# A nanobody against the helices and strand edge of a recombinase domain

This site asked a binder to cover hydrophobic side chains while also satisfying an exposed strand backbone and nearby polar and charged groups. The target was a bacterial resolvase/invertase-type recombinase catalytic domain-containing protein, possibly a single domain of it. All structures and outcomes here were predicted by computation, and none was measured.

Target sequence: MAKIGYARVSTTDQNLDRQLEQLKHVDRLFQEAVSGVSKDRPQLKAMLDYIREGDIVVVTELERLGRNNQELTEVMNQIQTKGATLEVLNLPTFEGLKMIT

Starting nanobody: EVQLVESGGGLVQPGGSLTLSCAASGSISKILAMAWYRQAPGKKRELVAGITSSGRTGYMDSVKGRFTISRDNAKNSVYLQMNSLRAEDTAVYYCAALVVLSLHDQDLYWGQGTLVTVSS

Structure prediction before any mutation:
């Protein structure tokens, strides 16, 4: 079981540093900057090839995995096929509980 | 689609122990976290313990130190080990999963519930 991080920002987005800080605990990190010109996401594809059964994919927000519902569904299906799971750091899971590692 | 099946409820004496199990199936990659809730007669359903995919846990104050939530990723199962049980722990216990429906829509899926009765 490994924690596999994925980070994605536009080239002008100041949020990359925050994403990287939140993902410091992962075992392997895939990161890319995506311009407005290209839809290609080679590091996302590399991450999906890399993950194995029992791995945990970690992102700060769901939007890092897809720009729309169809893209998200395609990525989630690939994660499912590999037998991996997902954690989304900035999405509230259960109100009223303090989650610790 | 996600399905949750609970088991392990029963009758136990105060001070006793019981382990609840919840097996998840279906679109497991869409499960962000799992939790146990409980509902006693005449009371609102309350969050007892939760666990994320990476194993981060949280507990309500009244069960901390007595209950332990854990997961087995290979079996897509979550467990609640309940020790030092008290009469006030009597409730129907529900497994819940936080499931991604879309980029902006996440919702709780529930199991059928399993009854835990703690009686002297």
């Amino acid at each position: 079981m490994a924690k596999i991080g994925y980070a994605r920002v536009s080239t002008t987005d100041q949020n990359l540093d925050r994403q990287l800080e939140q993902l410091k605990h992962v075992d392997r990190l895939f990161q890319e900057a995506v311009s407005g010109v290209s839809k290609d996401r080679p590091q996302l594809k590399a991450m999906l090839d890399y993950i194995r059964e029992g791995d945990i994919v970690v992102v700060t927000e769901l939007e890092r995995l897809g720009r729309n519902n169809q893209e998200l569904t395609e990525v989630m299906n690939q994660i499912q096929t590999k037998g991996a799971t997902l954690e989304v750091l900035n999405l509230p899971t259960f109100e009223g509980l303090k989650m610790i590692t | 689609e996600v399905q949750l099946v609970e088991s392990g409820g029963g009758l136990v004496q105060p001070g006793g122990s019981l382990t609840l199990s919840c097996a998840a199936s279906g679109s497991i990659s869409k499960i962000l976290a799992m939790a146990w809730y409980r509902q006693a007669p005449g009371k609102k359903r309350e969050l007892v313990a939760g666990i994320t995919s990476s194993g981060r846990t949280g507990y309500m104050d009244s069960v901390k130190g007595r209950f332990t939530i854990s997961r087995d990723n290979a079996k897509n199962s979550v467990y609640l080990q309940m020790n030092s049980l008290r009469a006030e722990d009597t409730a129907v216990y529900y497994c819940a999963a936080l499931v991604v429906l879309s980029l902006h829509d996440q919702d709780l899926y529930w199991g059928q519930g399993t009854l835990v009765t703690v009686s002297s």

Numbering runs sequentially along each chain rather than by an antibody scheme, and residues belong to the binder unless marked as the target's. Each design was built on and compared with the current lead, initially the starting nanobody.

## The helical face and the adjoining leucines

S29D/S102T changed CDR1 and CDR3. S29 lay against target I79 and Q80 and hydrogen-bonded to target Q80 and the M76 backbone, while S102 only grazed target L62, N69 and L72. The design was far inferior by the score. No reliable pose emerged. Burying a charge at position 29 may have been costly, but neither substitution was tested alone.

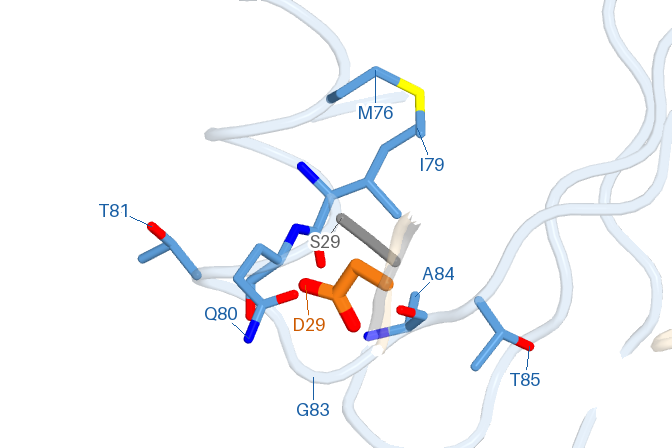
S29D overlaid on the earlier pose near target M76, I79 and Q80, with the old side chain gray, the new one orange and target residues blue. Here and below, any dashes link polar atoms that lie close in one sampled model; the text counts only contacts that most of the models share.

L103W enlarged a CDR3 leucine that contacted target L62, E63, N68 and L72, its backbone bonding to target N69. By the model, binding became less likely. Tryptophan reached target R67 and the G66 backbone but left target L62, and CDR1 lost backbone bonds to target Q80. The larger ring probably disturbed the binder's seating.

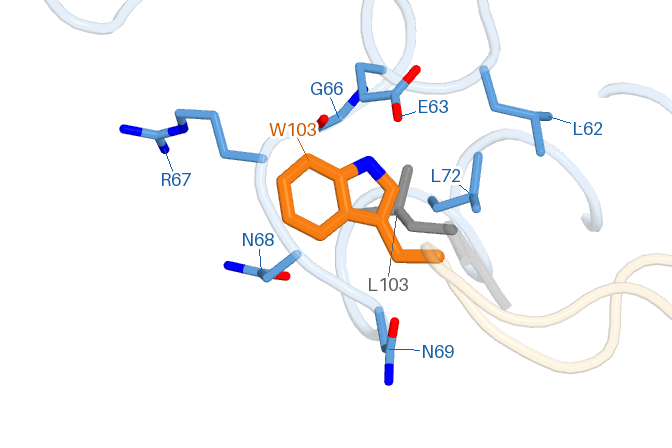
L103W among target L62, G66, R67 and L72.

L103N put a small amide in place of the same leucine, beside target L62 and L72. This design was far less likely to bind, by the model. It could not be placed reliably, suggesting that the patch needed nonpolar cover.

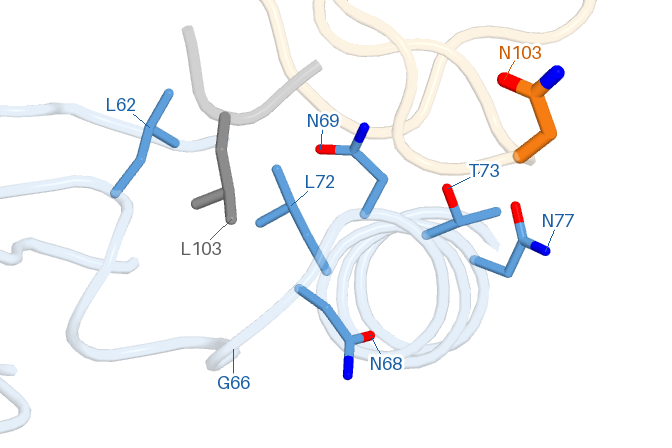
L103N overlaid on the earlier pose near target L62, N69 and L72.

L32W replaced the CDR1 leucine nestled against target L86, V88 and L91. The score put it far below the current lead. There was no dependable pose, perhaps because this hydrophobic cluster had no room for an indole ring.

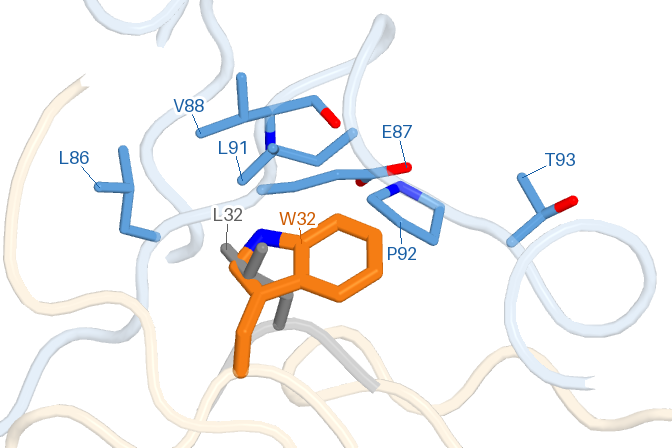
L32W beside target L86, V88 and L91.

Q106W changed a CDR3 glutamine resting on target L91. By the score, the result was far inferior. Tryptophan met target P92 instead, so the ring may not have fitted where glutamine had lain.

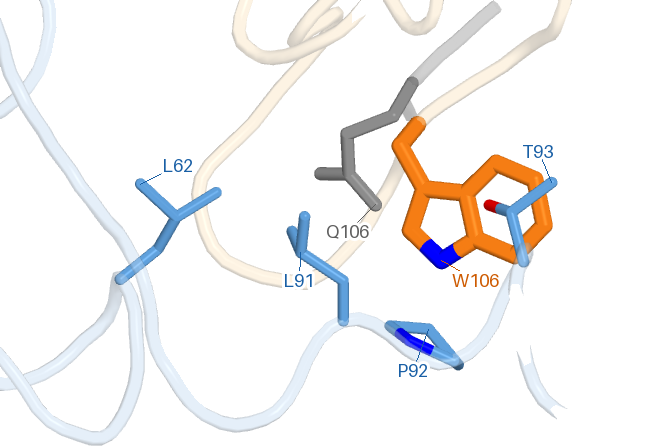
Q106W near target L91 and P92.

K30W exchanged a CDR1 lysine that leaned on target M76. The design was more likely to bind, by the model, and became the current lead. Tryptophan spanned target T73 and M76, about a helical turn apart, and probably helped by covering more of the helix. S29 switched a hydrogen bond from the backbone of target M76 to that of A84, and binder L98 gained contact with target F94.

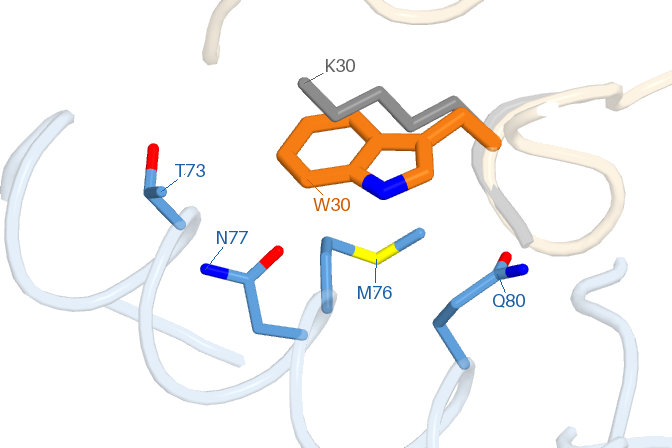
K30W beside target T73 and M76.

W30Q/L103W altered both that tryptophan on target T73 and M76 and the leucine by target L62 and L72. The pair proved far inferior by the score. Q30 scarcely reached target M76, W103 again left target L62, and backbone bonds to target Q80 disappeared. Since L103W alone had cost less on the starting nanobody, uncovering the helix probably added to the penalty.

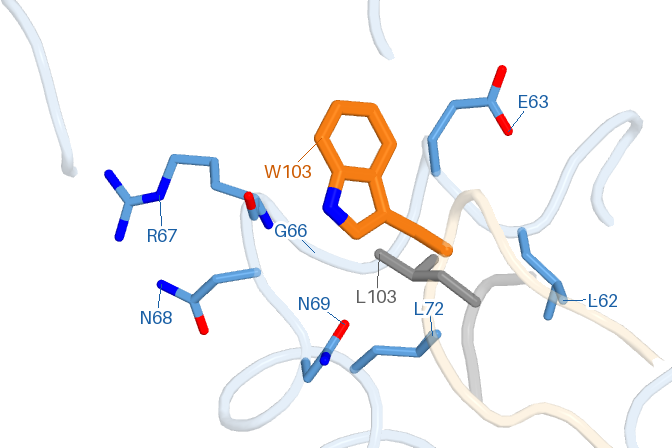
L103W, from the paired substitution, near target E63, R67, N68 and L72.

## The strand edge and its surroundings

S54N changed a CDR2 serine whose side chain and backbone both hydrogen-bonded to E87 on a target strand. The model judged it less likely to bind. Asparagine kept those bonds and added one to target K3, but among other rearrangements, A33 and A35 lost their packing around target T93 and F94. Such distant losses may have outweighed the local gain.

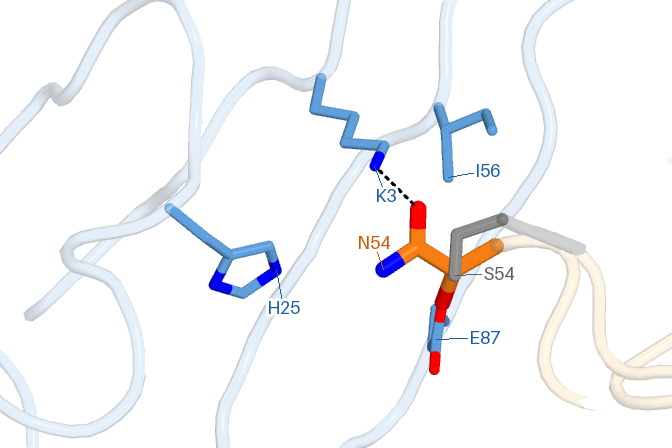
S54N near target K3 and E87.

S29P replaced the serine that lay against target I79 and bonded to target Q80 and the A84 backbone. Binding was far less likely, by the model. The pose shifted, and proline merely rested against target Q80. Having neither a hydroxyl nor a backbone NH, it presumably could not sustain the polar anchor.

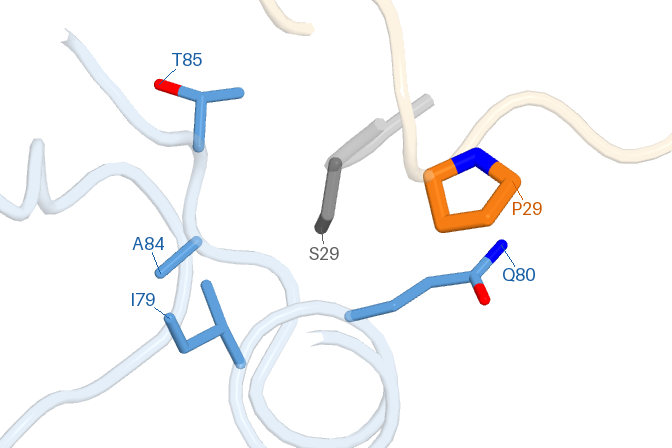
S29P beside target I79, Q80 and A84.

Y59L swapped a CDR2 tyrosine that only brushed target L97. The score was essentially unchanged, and the substitution was not kept. Leucine made the same marginal contact, while L108 gained packing with target F94. The tyrosine ring seemed to contribute little.

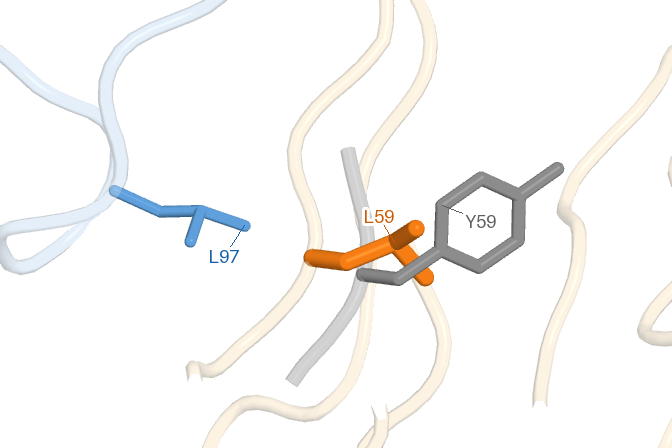
Y59L near target L97.

S54H introduced a ring in place of the serine bonded to target E87. This design was far inferior by the score. Histidine touched target K3 and still bonded to target E87, but the bonds to that glutamate from its own backbone and from T52 were gone. A rigid ring may have pushed CDR2 out of alignment.

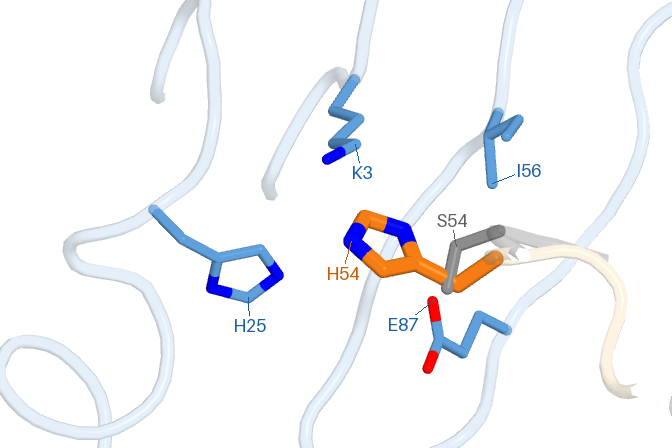
S54H beside target K3 and E87.

S54M/Y59G changed that same partner of target E87 together with the tyrosine skimming target L97. Superior by the score, it became the current lead, carrying both substitutions forward with K30W. Methionine kept the backbone bond to target E87 and lay across target K3, I56, V58 and E87, while glycine made no lasting contact. A flexible nonpolar chain reaching hydrophobic strand residues was a plausible explanation, although neither substitution was tested alone.

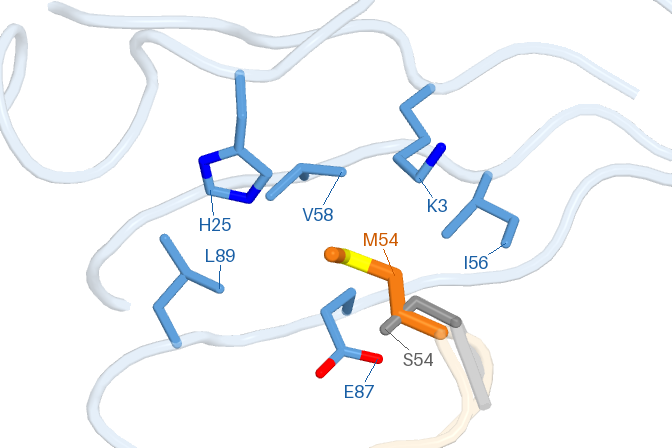
S54M among target K3, I56, V58 and E87.

## The CDR1 helix contacts, the CDR3 flank and the strand backbone

S29I put a branched hydrophobic group in place of the serine tucked against target I79 and bonded to target Q80. The model rated binding far less likely. In a shifted pose, isoleucine sat on target L72 and M76, and G26 and I28 lost their backbone bonds to target Q80. As with the aspartate and proline designs, this suggested a need for a small, neutral hydrogen-bonding residue.

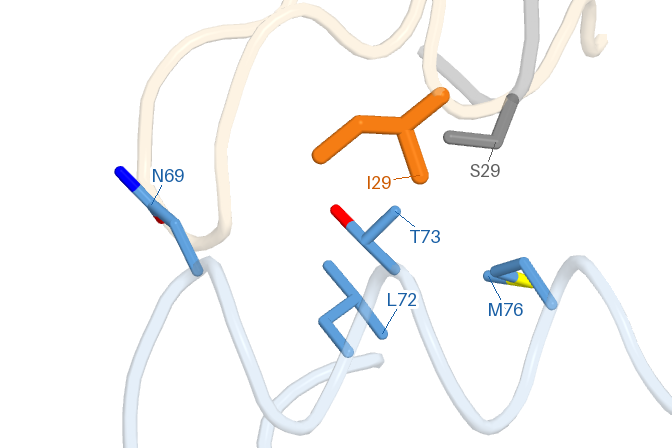
S29I near target L72 and M76, with the old binder overlaid on the new pose.

Q106W was applied to the current lead, in which the glutamine only grazed target L62. It was inferior by the score. The ring made only glancing contact with target L91 and I100, and although Y37 gained target T101, L32 lost target L86. The added bulk apparently found no useful surface.

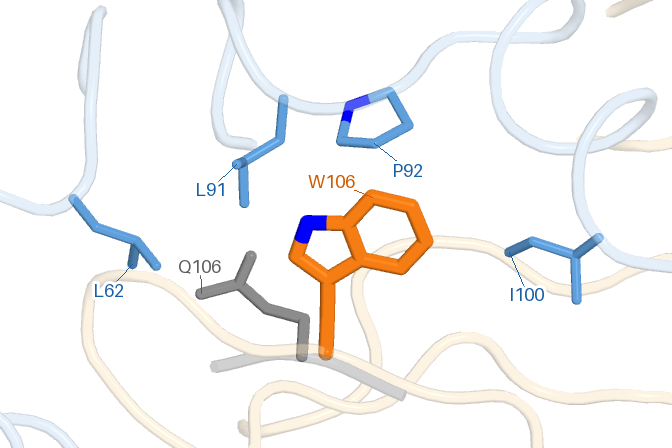
Q106W near target L62, L91 and I100.

W30L shrank the side chain covering target T73 and M76. By the model, this design was far less likely to bind. Leucine retained only target M76, and S29 lost its bond to the target Q80 backbone. Hydrophobicity alone seemed insufficient without the ring's breadth.

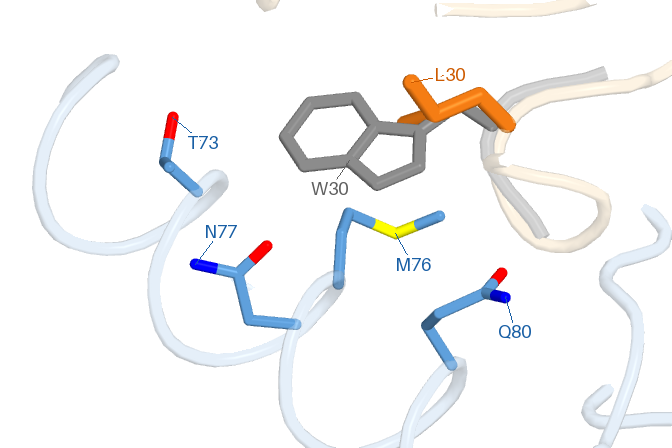
W30L beside target T73 and M76.

W30G/S53N removed the ring from target T73 and M76 and changed a serine that touched target I56 and bonded to target E87 and the L86 backbone. The combination was inferior by the score. Asparagine preserved the serine's contacts, whereas glycine hardly met target M76, making the missing ring the likelier cause. The contacts did not explain why this pair cost less than W30L.

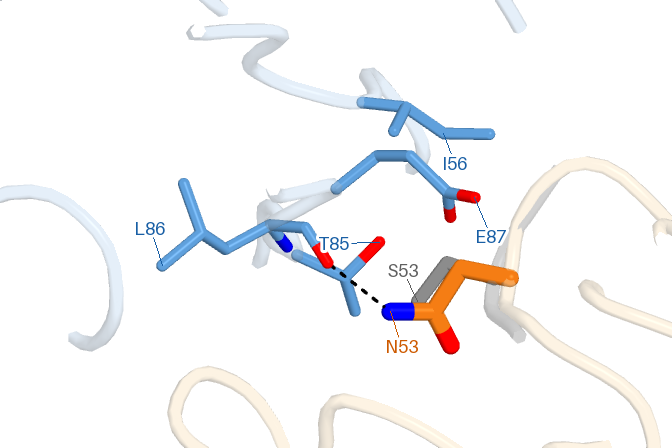
S53N beside target I56, L86 and E87.

L108H changed a CDR3 leucine lying against target F94. Binding became less likely, by the model. Histidine held no stable target contact, although A33 regained target T93. The more polar ring was probably a poorer partner for the target's phenylalanine.

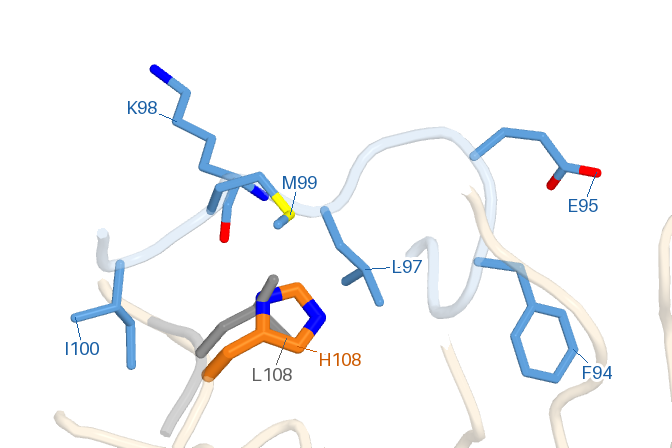
L108H near target F94 and L97.

S53D introduced a charge at the serine that touched target I56 and bonded to target E87 and the L86 backbone. By the score, it was far inferior. No trustworthy pose was found. Unlike serine or asparagine, a charged aspartate side chain cannot donate a hydrogen bond, and it may also have been repelled by target E87.

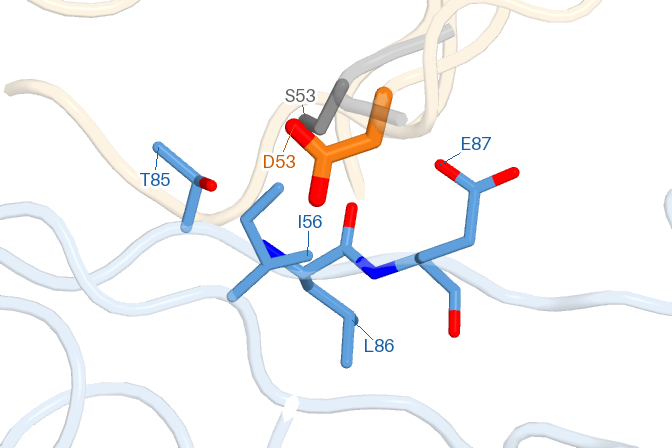
S53D overlaid on the earlier pose near target I56, L86 and E87.

## The whole interface

The best design carried K30W/S54M/Y59G. It was far superior to the starting nanobody by the score, and its interface was predicted with confidence.

Final sequence: EVQLVESGGGLVQPGGSLTLSCAASGSISWILAMAWYRQAPGKKRELVAGITSMGRTGGMDSVKGRFTISRDNAKNSVYLQMNSLRAEDTAVYYCAALVVLSLHDQDLYWGQGTLVTVSS

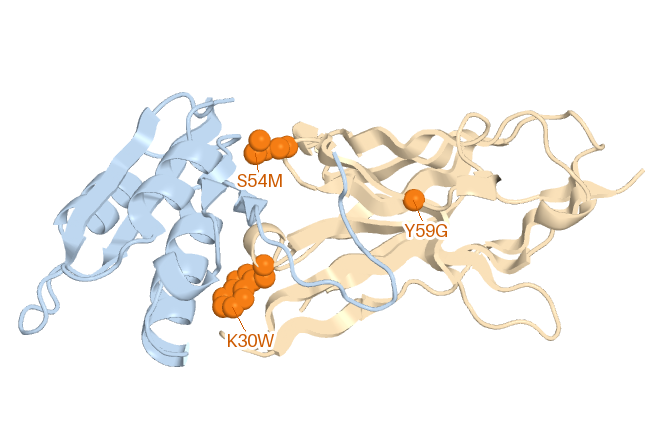
The final complex, with the target pale blue, the binder pale orange and the K30W/S54M/Y59G positions as orange spheres.

On the helical face, the predictions favored a small polar anchor beside a broad aromatic ring. S29 and the G26 and I28 backbones held target Q80, while W30 covered target T73 and M76.

At the strand edge, they favored hydrogen-bond donors: T52 for target E87 and S53 for the target L86 backbone, with R56 forming a salt bridge to target E87. Flexible, nonpolar M54 over target I56 and V58 was favored in combination with G59.

Medium-sized aliphatic residues supplied much of the remaining packing. L32 covered target L86, V88 and L91, V100 and L103 met target L62, and L47, L98 and L108 lay along the target loop bearing F94 and L97.

The predictions argued against replacing S29, shrinking W30, or placing tryptophan at 32, 103 or 106. They also disfavored aspartate at 53, asparagine or histidine at 54, and the polar replacements tried at 103 and 108. New local contacts were a poor guide whenever established ones were lost elsewhere.